# Side-chain requirements of a minibinder for an SMI1/KNR4 family protein

The target, an SMI1/KNR4 family protein, is represented by this sequence: MSEQQPAEVPAEVVEAGRVRLAEWLTAQAPSPDLGATPEDLADWQARPAEEFLVFVPPGYANQVFLVAEHGVSSFAPSEQSLEEAMAAARPQA

The starting minibinder has 66 residues: HKIRKEDVKIIEKAVEKRSPEYLFRVMKEVSSEEDYENILFFYEKIAMGDFNLFVRILRRYLKSKQ

The two are predicted to dock like this:
């Protein structure tokens, strides 16, 4: 069966974003032992939205993560829409 | 301060209940105040909603403290 090319972001771009997200999470950890690896995030769903990769943890995710060239951020879907969070994450003009 | 083997067993039972509130109460008793606050902050900001991820990271942390 031929390999299917999804309409979404190429896997190598998603994995680069996953590495960046893991690094960002680890930088915020209170100690090195509380950090995350890209493998820890393997089951986090990733999808594109404009210039962002949007990572969604499995289960009862109350935080969603935005990865872009200009930075990494997170938001609570109960408090902001994705559109609002993207606007807040962008560098101010 | 050190985390004892008995404390790890209590923490593992709390993990089995899948109750973050109970787990954090136990962690407060066995951790320094600074460590507890940092762990709680990390869970709330980073791992909230992915309890399995939190447990994996917490287990690595507990191993480092034994």
């Amino acid at each position: 069966m031929s390999e299917q090319q999804p309409a979404e972001v190429p896997a190598e771009v998603v994995e680069a974003g996953r590495v960046r997200l893991a690094e960002w999470l680890t930088a915020q950890a209170p100690s090195p032992d509380l950090g995350a690896t890209p493998e820890d995030l393997a089951d986090w769903q990733a999808r594109p939205a404009e210039e962002f990769l949007v990572f969604v943890p499995p289960g009862y995710a109350n935080q969603v993560f935005l990865v872009a060239e200009h930075g990494v951020s997170s938001f609570a879907p109960s408090e902001q829409s994705l559109e609002e969070a993207m606007a807040a994450a962008r560098p101010q003009a | 301060h050190k985390i004892r083997k008995e404390d790890v067993k209590i923490i593992e039972k709390a993990v089995e209940k899948r109750s973050p509130e109970y787990l954090f109460r136990v962690m407060k008793e066995v951790s320094s105040e600074e460590d507890y606050e940092n762990i709680l902050f990390f869970y709330e900001k980073i791992a909230m909603g992915d309890f399995n991820l939190f447990v994996r990271i917490l287990r690595r942390y507990l191993k480092s403290k034994q």

The site consists mostly of loops with adjoining helices. The target offers nonpolar surface at Leu25, Pro30, Leu34, Ala36 and Trp44, alongside the acidic Asp33, Asp40 and Asp43. The binder meets it with helices 3 and 4 and the loop between them.

All structures and outcomes below come from a structural model and are plausible predictions, untested by experiment. Every mutation is in the binder, and each design is made from and compared with the current lead, initially the starting sequence.

## 1. Positions 38, 48, 49 and 53

Mutating asparagine 38 to leucine, methionine 48 to glutamine, glycine 49 to phenylalanine and leucine 53 to histidine greatly lowers predicted affinity. In the lead, Asn38 rests on target Pro30, and Leu53 on target Asp40 and Trp44. The variant cannot be placed reliably, so a loss of nonpolar packing or a crowded loop is only conjecture.

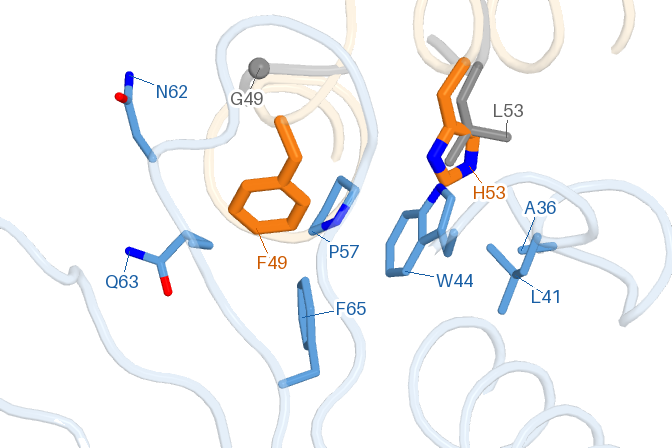
Glycine 49 to phenylalanine and leucine 53 to histidine, overlaid on the earlier pose near target Trp44 and Pro57, with old side chains gray, new ones orange and target residues blue. These views use one predicted model apiece and draw its polar contacts as dashes; some don't hold up in repeat predictions, and the text doesn't count them.

## 2. Positions 42, 56, 57 and 64

With phenylalanine 42 to methionine, arginine 56 to lysine, isoleucine 57 to histidine and serine 64 to asparagine, the design scores far below the lead. No dependable complex emerges. The original Phe42 and Ile57 cover target Leu34, while Arg56 and Ser64 bond to target Asp40 and Asp33, respectively, so both nonpolar and polar contacts may suffer.

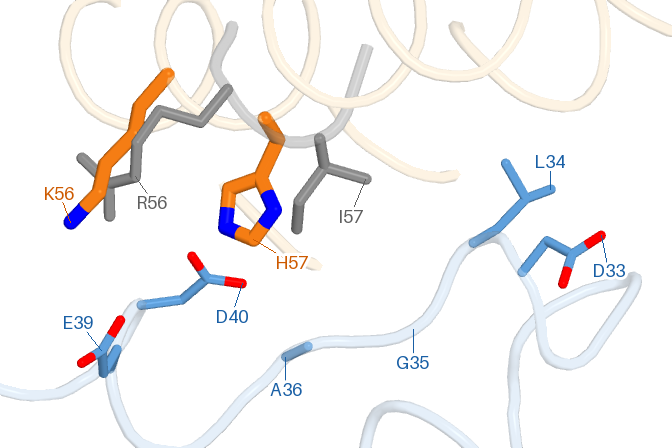
Isoleucine 57 to histidine and arginine 56 to lysine, near target Leu34, Ala36 and Asp40.

## 3. Position 48

Methionine 48 to glycine leaves predicted affinity about the same. The loop methionine only grazes target residues 60 to 63, whereas glycine forms a backbone-to-backbone hydrogen bond with target Asn62. Binder Ile46 also reaches target Gln28. Glycine's flexibility may offset these gains, and the starting sequence remains the lead.

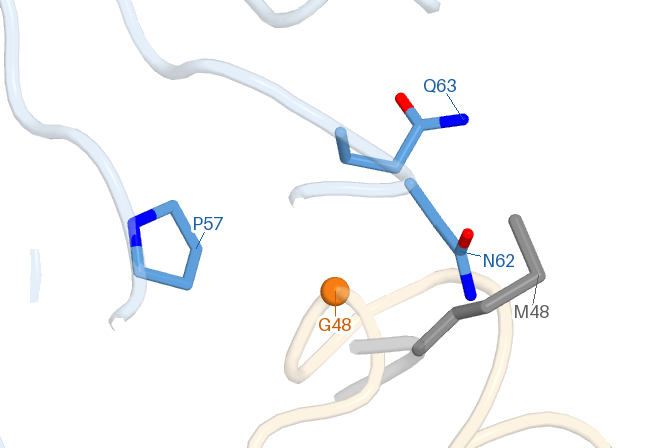
Methionine 48 to glycine, beside target Pro57, Asn62 and Gln63.

## 4. Positions 45, 53 and 57

The design combining lysine 45 to glutamine, leucine 53 to phenylalanine and isoleucine 57 to valine is predicted to bind much more tightly. On helix 4, Phe53 keeps leucine's contacts with target Asp40 and Trp44 and adds Ala36 and Leu41. Val57 retains target Leu34 but loses Ala36, and Gln45 has no persistent partner.

The binder also shifts, bringing its Ile39 onto target Leu34 and its Ile46 onto target Gln28. Binder Asp50 loses its hydrogen bond to target Trp44 but escapes the like charge of target Asp43. This comparison cannot apportion the benefit, and all three mutations pass into the current lead.

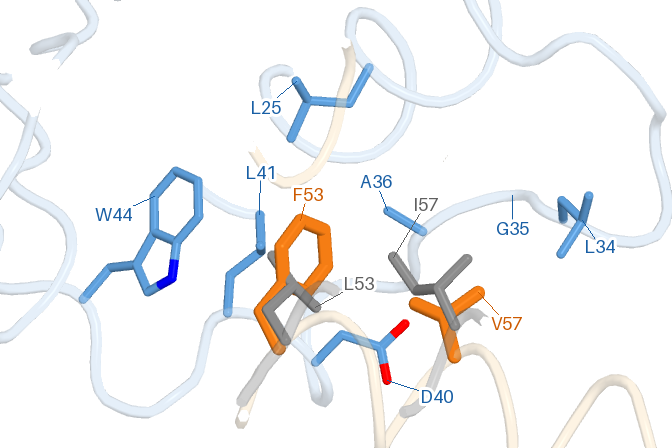
Leucine 53 to phenylalanine and isoleucine 57 to valine, with target Leu34, Ala36, Leu41 and Trp44.

## 5. Position 53

Reverting phenylalanine 53 to leucine gives a much lower predicted affinity. Leucine still meets target Asp40 and Trp44 but falls short of Ala36 and Leu41. This mutation isolates the position and suggests that the broad aromatic ring fills a nonpolar recess that leucine only partly occupies. Phe53 stays.

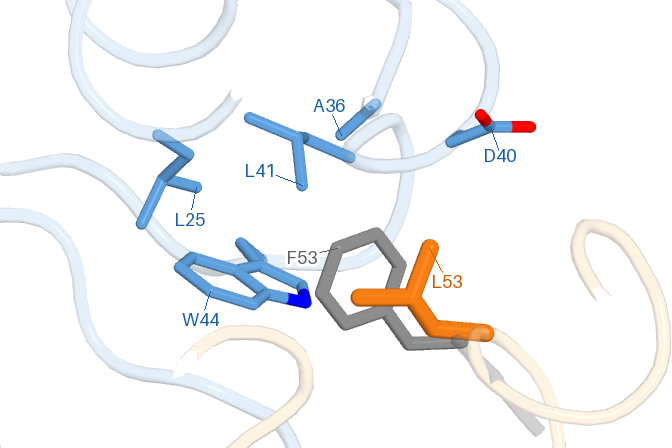
Phenylalanine 53 to leucine, among target Ala36, Asp40, Leu41 and Trp44.

## 6. Positions 38, 46, 53 and 60

A design carrying asparagine 38 to isoleucine, isoleucine 46 to asparagine, phenylalanine 53 to tyrosine and arginine 60 to methionine underperforms heavily in silico. Its binding geometry is uncertain. Methionine cannot reproduce the salt bridge from Arg60 to target Asp40, and both Asn46 and the tyrosine hydroxyl add polarity where the lead packs hydrocarbon. Any of these could contribute.

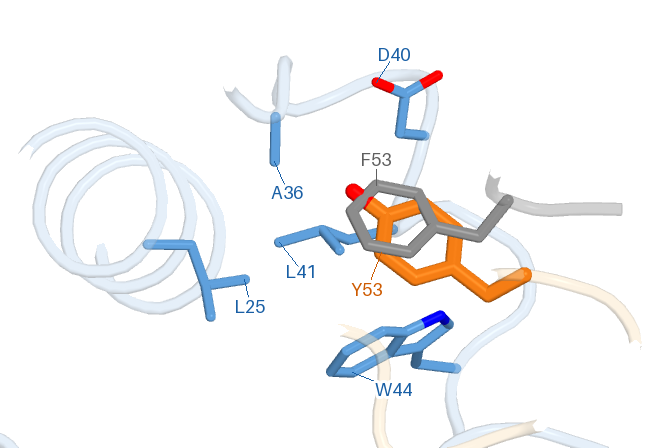
Phenylalanine 53 to tyrosine, with target Leu25, Ala36, Leu41 and Trp44.

## 7. Positions 50, 53 and 65

Together, aspartate 50 to asparagine, phenylalanine 53 to isoleucine and lysine 65 to glutamine score far below the current lead. The model finds no convincing arrangement. Isoleucine probably lacks the ring's reach, and neutral glutamine cannot keep the salt bridge from Lys65 to target Asp33. Asp50 only brushes the target in this lead, leaving its role unclear.

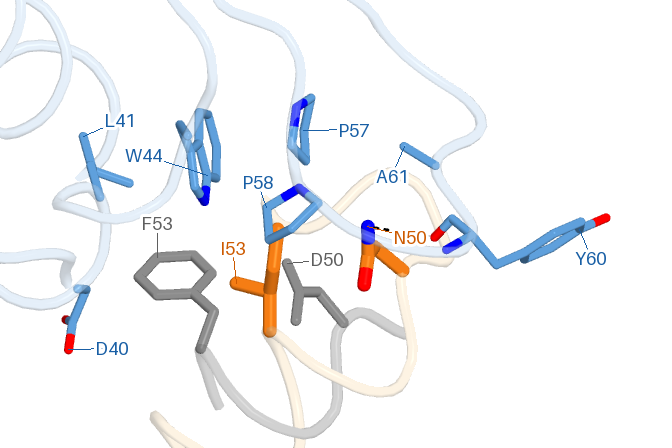
Phenylalanine 53 to isoleucine and aspartate 50 to asparagine, near target Leu41, Trp44 and Pro58.

## 8. Position 48

Methionine 48 to glycine, now alongside Phe53, scores about level with the lead. The backbone hydrogen bond to target Asn62 replaces packing against target Gln63. Binder Asp50 regains target Trp44 and Pro58 but approaches Asp43 again, while binder Ile39 and Arg56 lose contacts. The exchanges appear to cancel, and Met48 is kept.

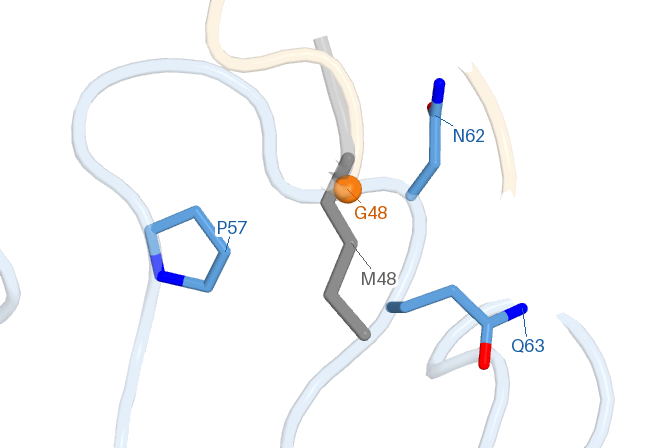
Methionine 48 to glycine, with the earlier binder overlaid on the new pose beside target Asn62 and Gln63.

## 9. Positions 48, 56, 60 and 61

Changing methionine 48 to histidine, arginine 56 to tyrosine, arginine 60 to lysine and tyrosine 61 to isoleucine lowers predicted affinity sharply. In the lead, Arg56 and Arg60 pair with target Asp43 and Asp40, respectively, and both hydrogen-bond to the target backbone. Arginine's guanidinium group suits this double role, which the replacements may not sustain, although no trustworthy pose is available to check.

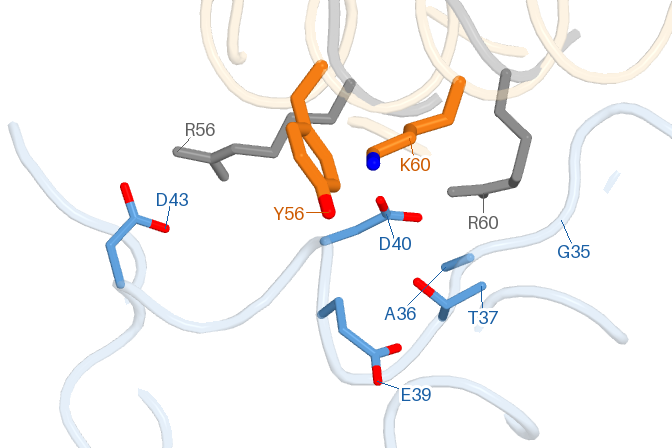
Arginine 56 to tyrosine and arginine 60 to lysine, overlaid on the earlier pose near target Gly35, Asp40 and Asp43.

## 10. Positions 46, 53 and 57

With isoleucine 46 to phenylalanine, phenylalanine 53 to isoleucine and valine 57 to lysine, the design is predicted to bind far more weakly. Its placement is unresolved. Besides removing the ring at 53, the mutations may crowd target Leu25 and Gln28 and put a charge against the nonpolar target Leu34.

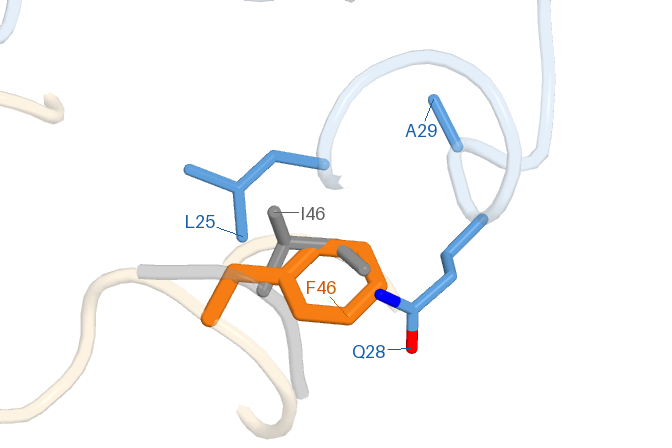
Isoleucine 46 to phenylalanine, overlaid on the earlier pose beside target Leu25, Gln28 and Ala29.

## 11. Positions 38, 46 and 53

The combination of asparagine 38 to alanine, isoleucine 46 to threonine and phenylalanine 53 to leucine scores far below the lead. Ala38 still touches target Pro30, but Thr46 loses target Gln28, and Leu53 again misses target Ala36 and Leu41. Given design 5, leucine could explain a large drop by itself, so the other mutations cannot be judged separately.

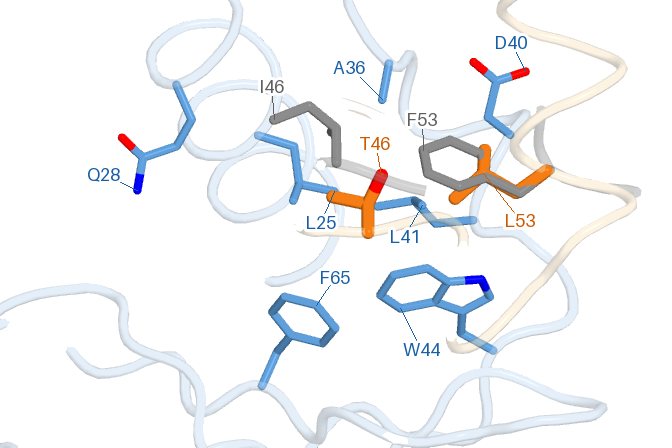
Phenylalanine 53 to leucine and isoleucine 46 to threonine, with target Leu25, Gln28, Leu41 and Trp44.

## 12. Positions 53, 56, 60 and 61

Mutating phenylalanine 53 to isoleucine, arginine 56 to lysine, arginine 60 to glutamine and tyrosine 61 to asparagine yields a design that greatly underperforms in silico. It adopts no reliable pose. Helix 4 gives up the Phe53 ring, both interface arginines and the tyrosine lying over target Asp33 and Leu34, so the loss is plausibly cumulative.

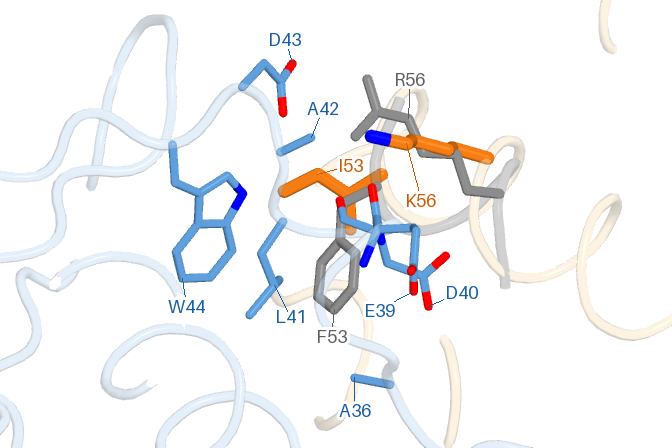
Phenylalanine 53 to isoleucine and arginine 56 to lysine, overlaid on the earlier pose near target Asp40, Asp43 and Trp44.

## 13. Positions 39, 45, 48 and 57

With isoleucine 39 to leucine, glutamine 45 to lysine, methionine 48 to glycine and valine 57 to isoleucine, predicted affinity is higher. Leu39 and the restored Ile57 both maintain contact with target Leu34, and the restored Lys45 skims target Gln63 and Phe65. Gly48 bonds to the backbone of target Asn62, and binder Asp50 returns to target Trp44 and Pro58, although binder Arg56 and Arg60 lose some contacts.

Glycine alone makes little difference in designs 3 and 8, so the gain probably involves the other mutations or their combination. All four enter the current lead.

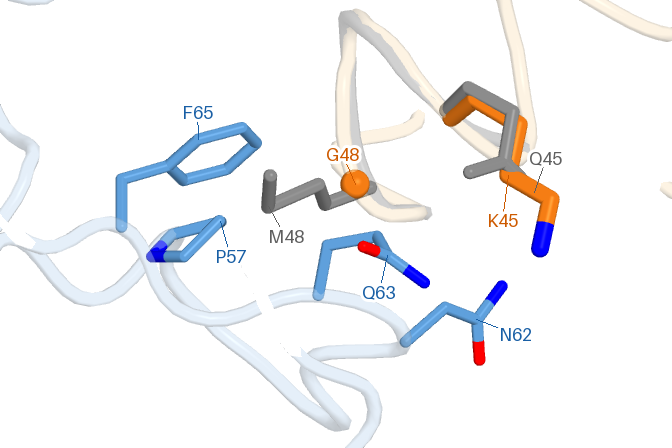
Methionine 48 to glycine and glutamine 45 to lysine, with the earlier binder overlaid on the new pose near target Asn62, Gln63 and Phe65.

## 14. Position 50

Aspartate 50 to serine gives a design predicted to bind more weakly. Serine removes the like charge near target Asp43 and bonds to the backbone of target Pro58, but forfeits the packing on that proline and the hydrogen bond to target Trp44. Those contacts seem to outweigh the repulsion, and Asp50 is retained.

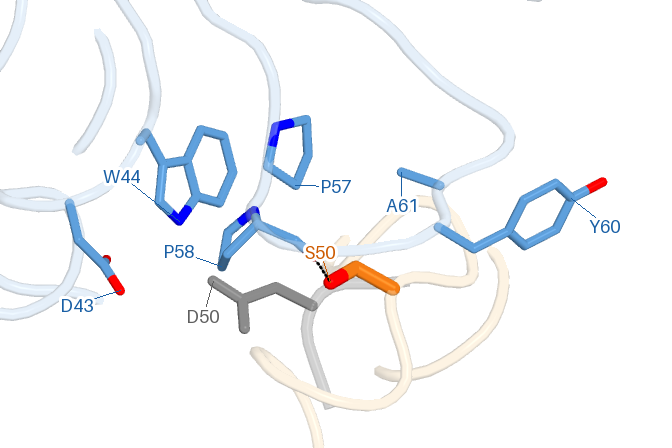
Aspartate 50 to serine, beside target Asp43, Trp44 and Pro58.

## 15. Positions 39, 44 and 46

The design with leucine 39 to isoleucine, glutamate 44 to aspartate and isoleucine 46 to valine scores far below the lead. Ile39 loses steady contact with target Leu34, and binder Phe41 leaves target Pro30. However, Val46 keeps target Leu25 and Gln28, and Asp44 gains a hydrogen bond to target Asn62. Helix 3 may sit less snugly, but the contacts only partly explain so large a fall.

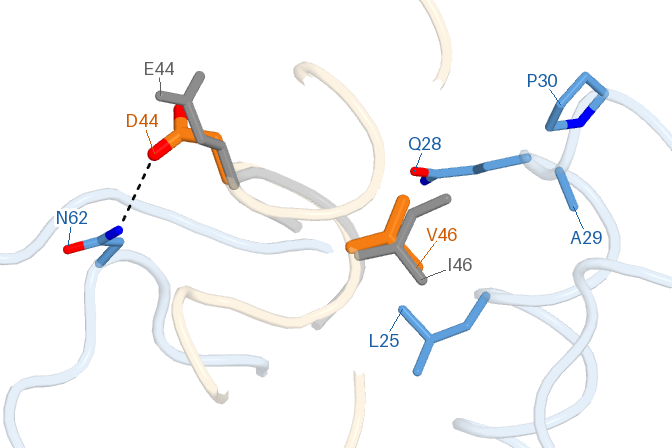
Isoleucine 46 to valine and glutamate 44 to aspartate, with target Leu25, Gln28 and Asn62.

## 16. Position 42

Phenylalanine 42 to alanine raises predicted affinity. Alanine still touches target Leu34. Elsewhere, binder Lys45 settles against target Gln63, binder Ile46 reaches target Gly35, and binder Arg60 recovers its bond to that glycine's backbone, while binder Tyr61 leaves target Asp33. The smaller side chain may let its neighbours seat more closely. This design becomes the lead.

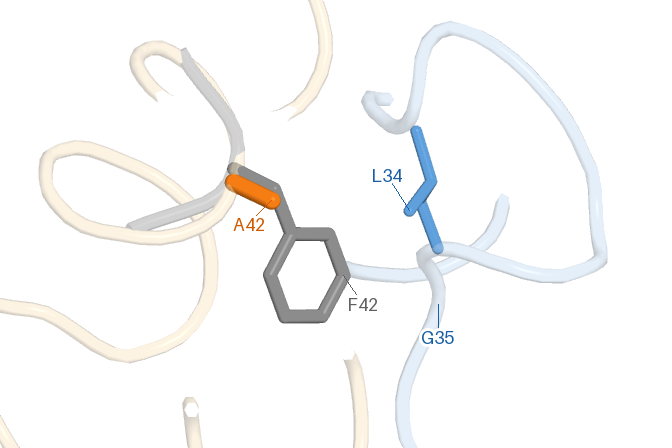
Phenylalanine 42 to alanine, beside target Leu34 and Gly35.

## What the predictions favor

Design 16 is the best overall and is predicted to bind much more tightly than the start: HKIRKEDVKIIEKAVEKRSPEYLFRVMKEVSSEEDYENLLFAYEKIAGGDFNFFVRILRRYLKSKQ

It differs from the start at Leu39, Ala42, Gly48 and Phe53, and its interface is modelled with confidence.

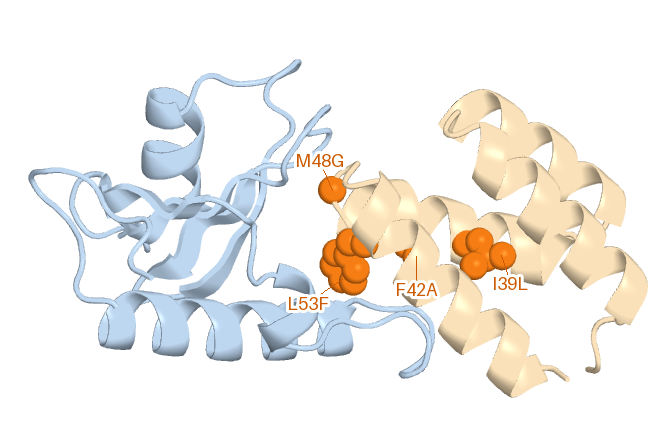
The final complex, with the target pale blue, the binder pale orange and side chains that differ from the start as orange spheres.

The predictions most clearly favor phenylalanine at binder position 53, spanning target Ala36, Asp40, Leu41 and Trp44. At position 42 they prefer alanine to phenylalanine, so the value of bulk depends on location. Ala42 joins binder Leu39, Ile57 and Tyr61 in a nonpolar cover for target Leu34, while binder Ile46 lies against target Leu25 and Gln28.

Among the polar contacts, aspartate is favored over serine at binder position 50, where it bonds to target Trp44 despite a nearby like charge. Binder Gly48 makes backbone bonds to target Asn62 and Gln63, though it brings no evident gain alone. Binder Arg56 and Arg60 engage target Asp40 and the adjacent backbone, but their importance is inferred only from combined mutations.

The predictions argue against shrinking Phe53 to leucine or sacrificing Asp50's contacts to relieve repulsion. More tentatively, they disfavor replacing the interface arginines, departing from isoleucine at 46, or placing polar side chains at 53 and 57.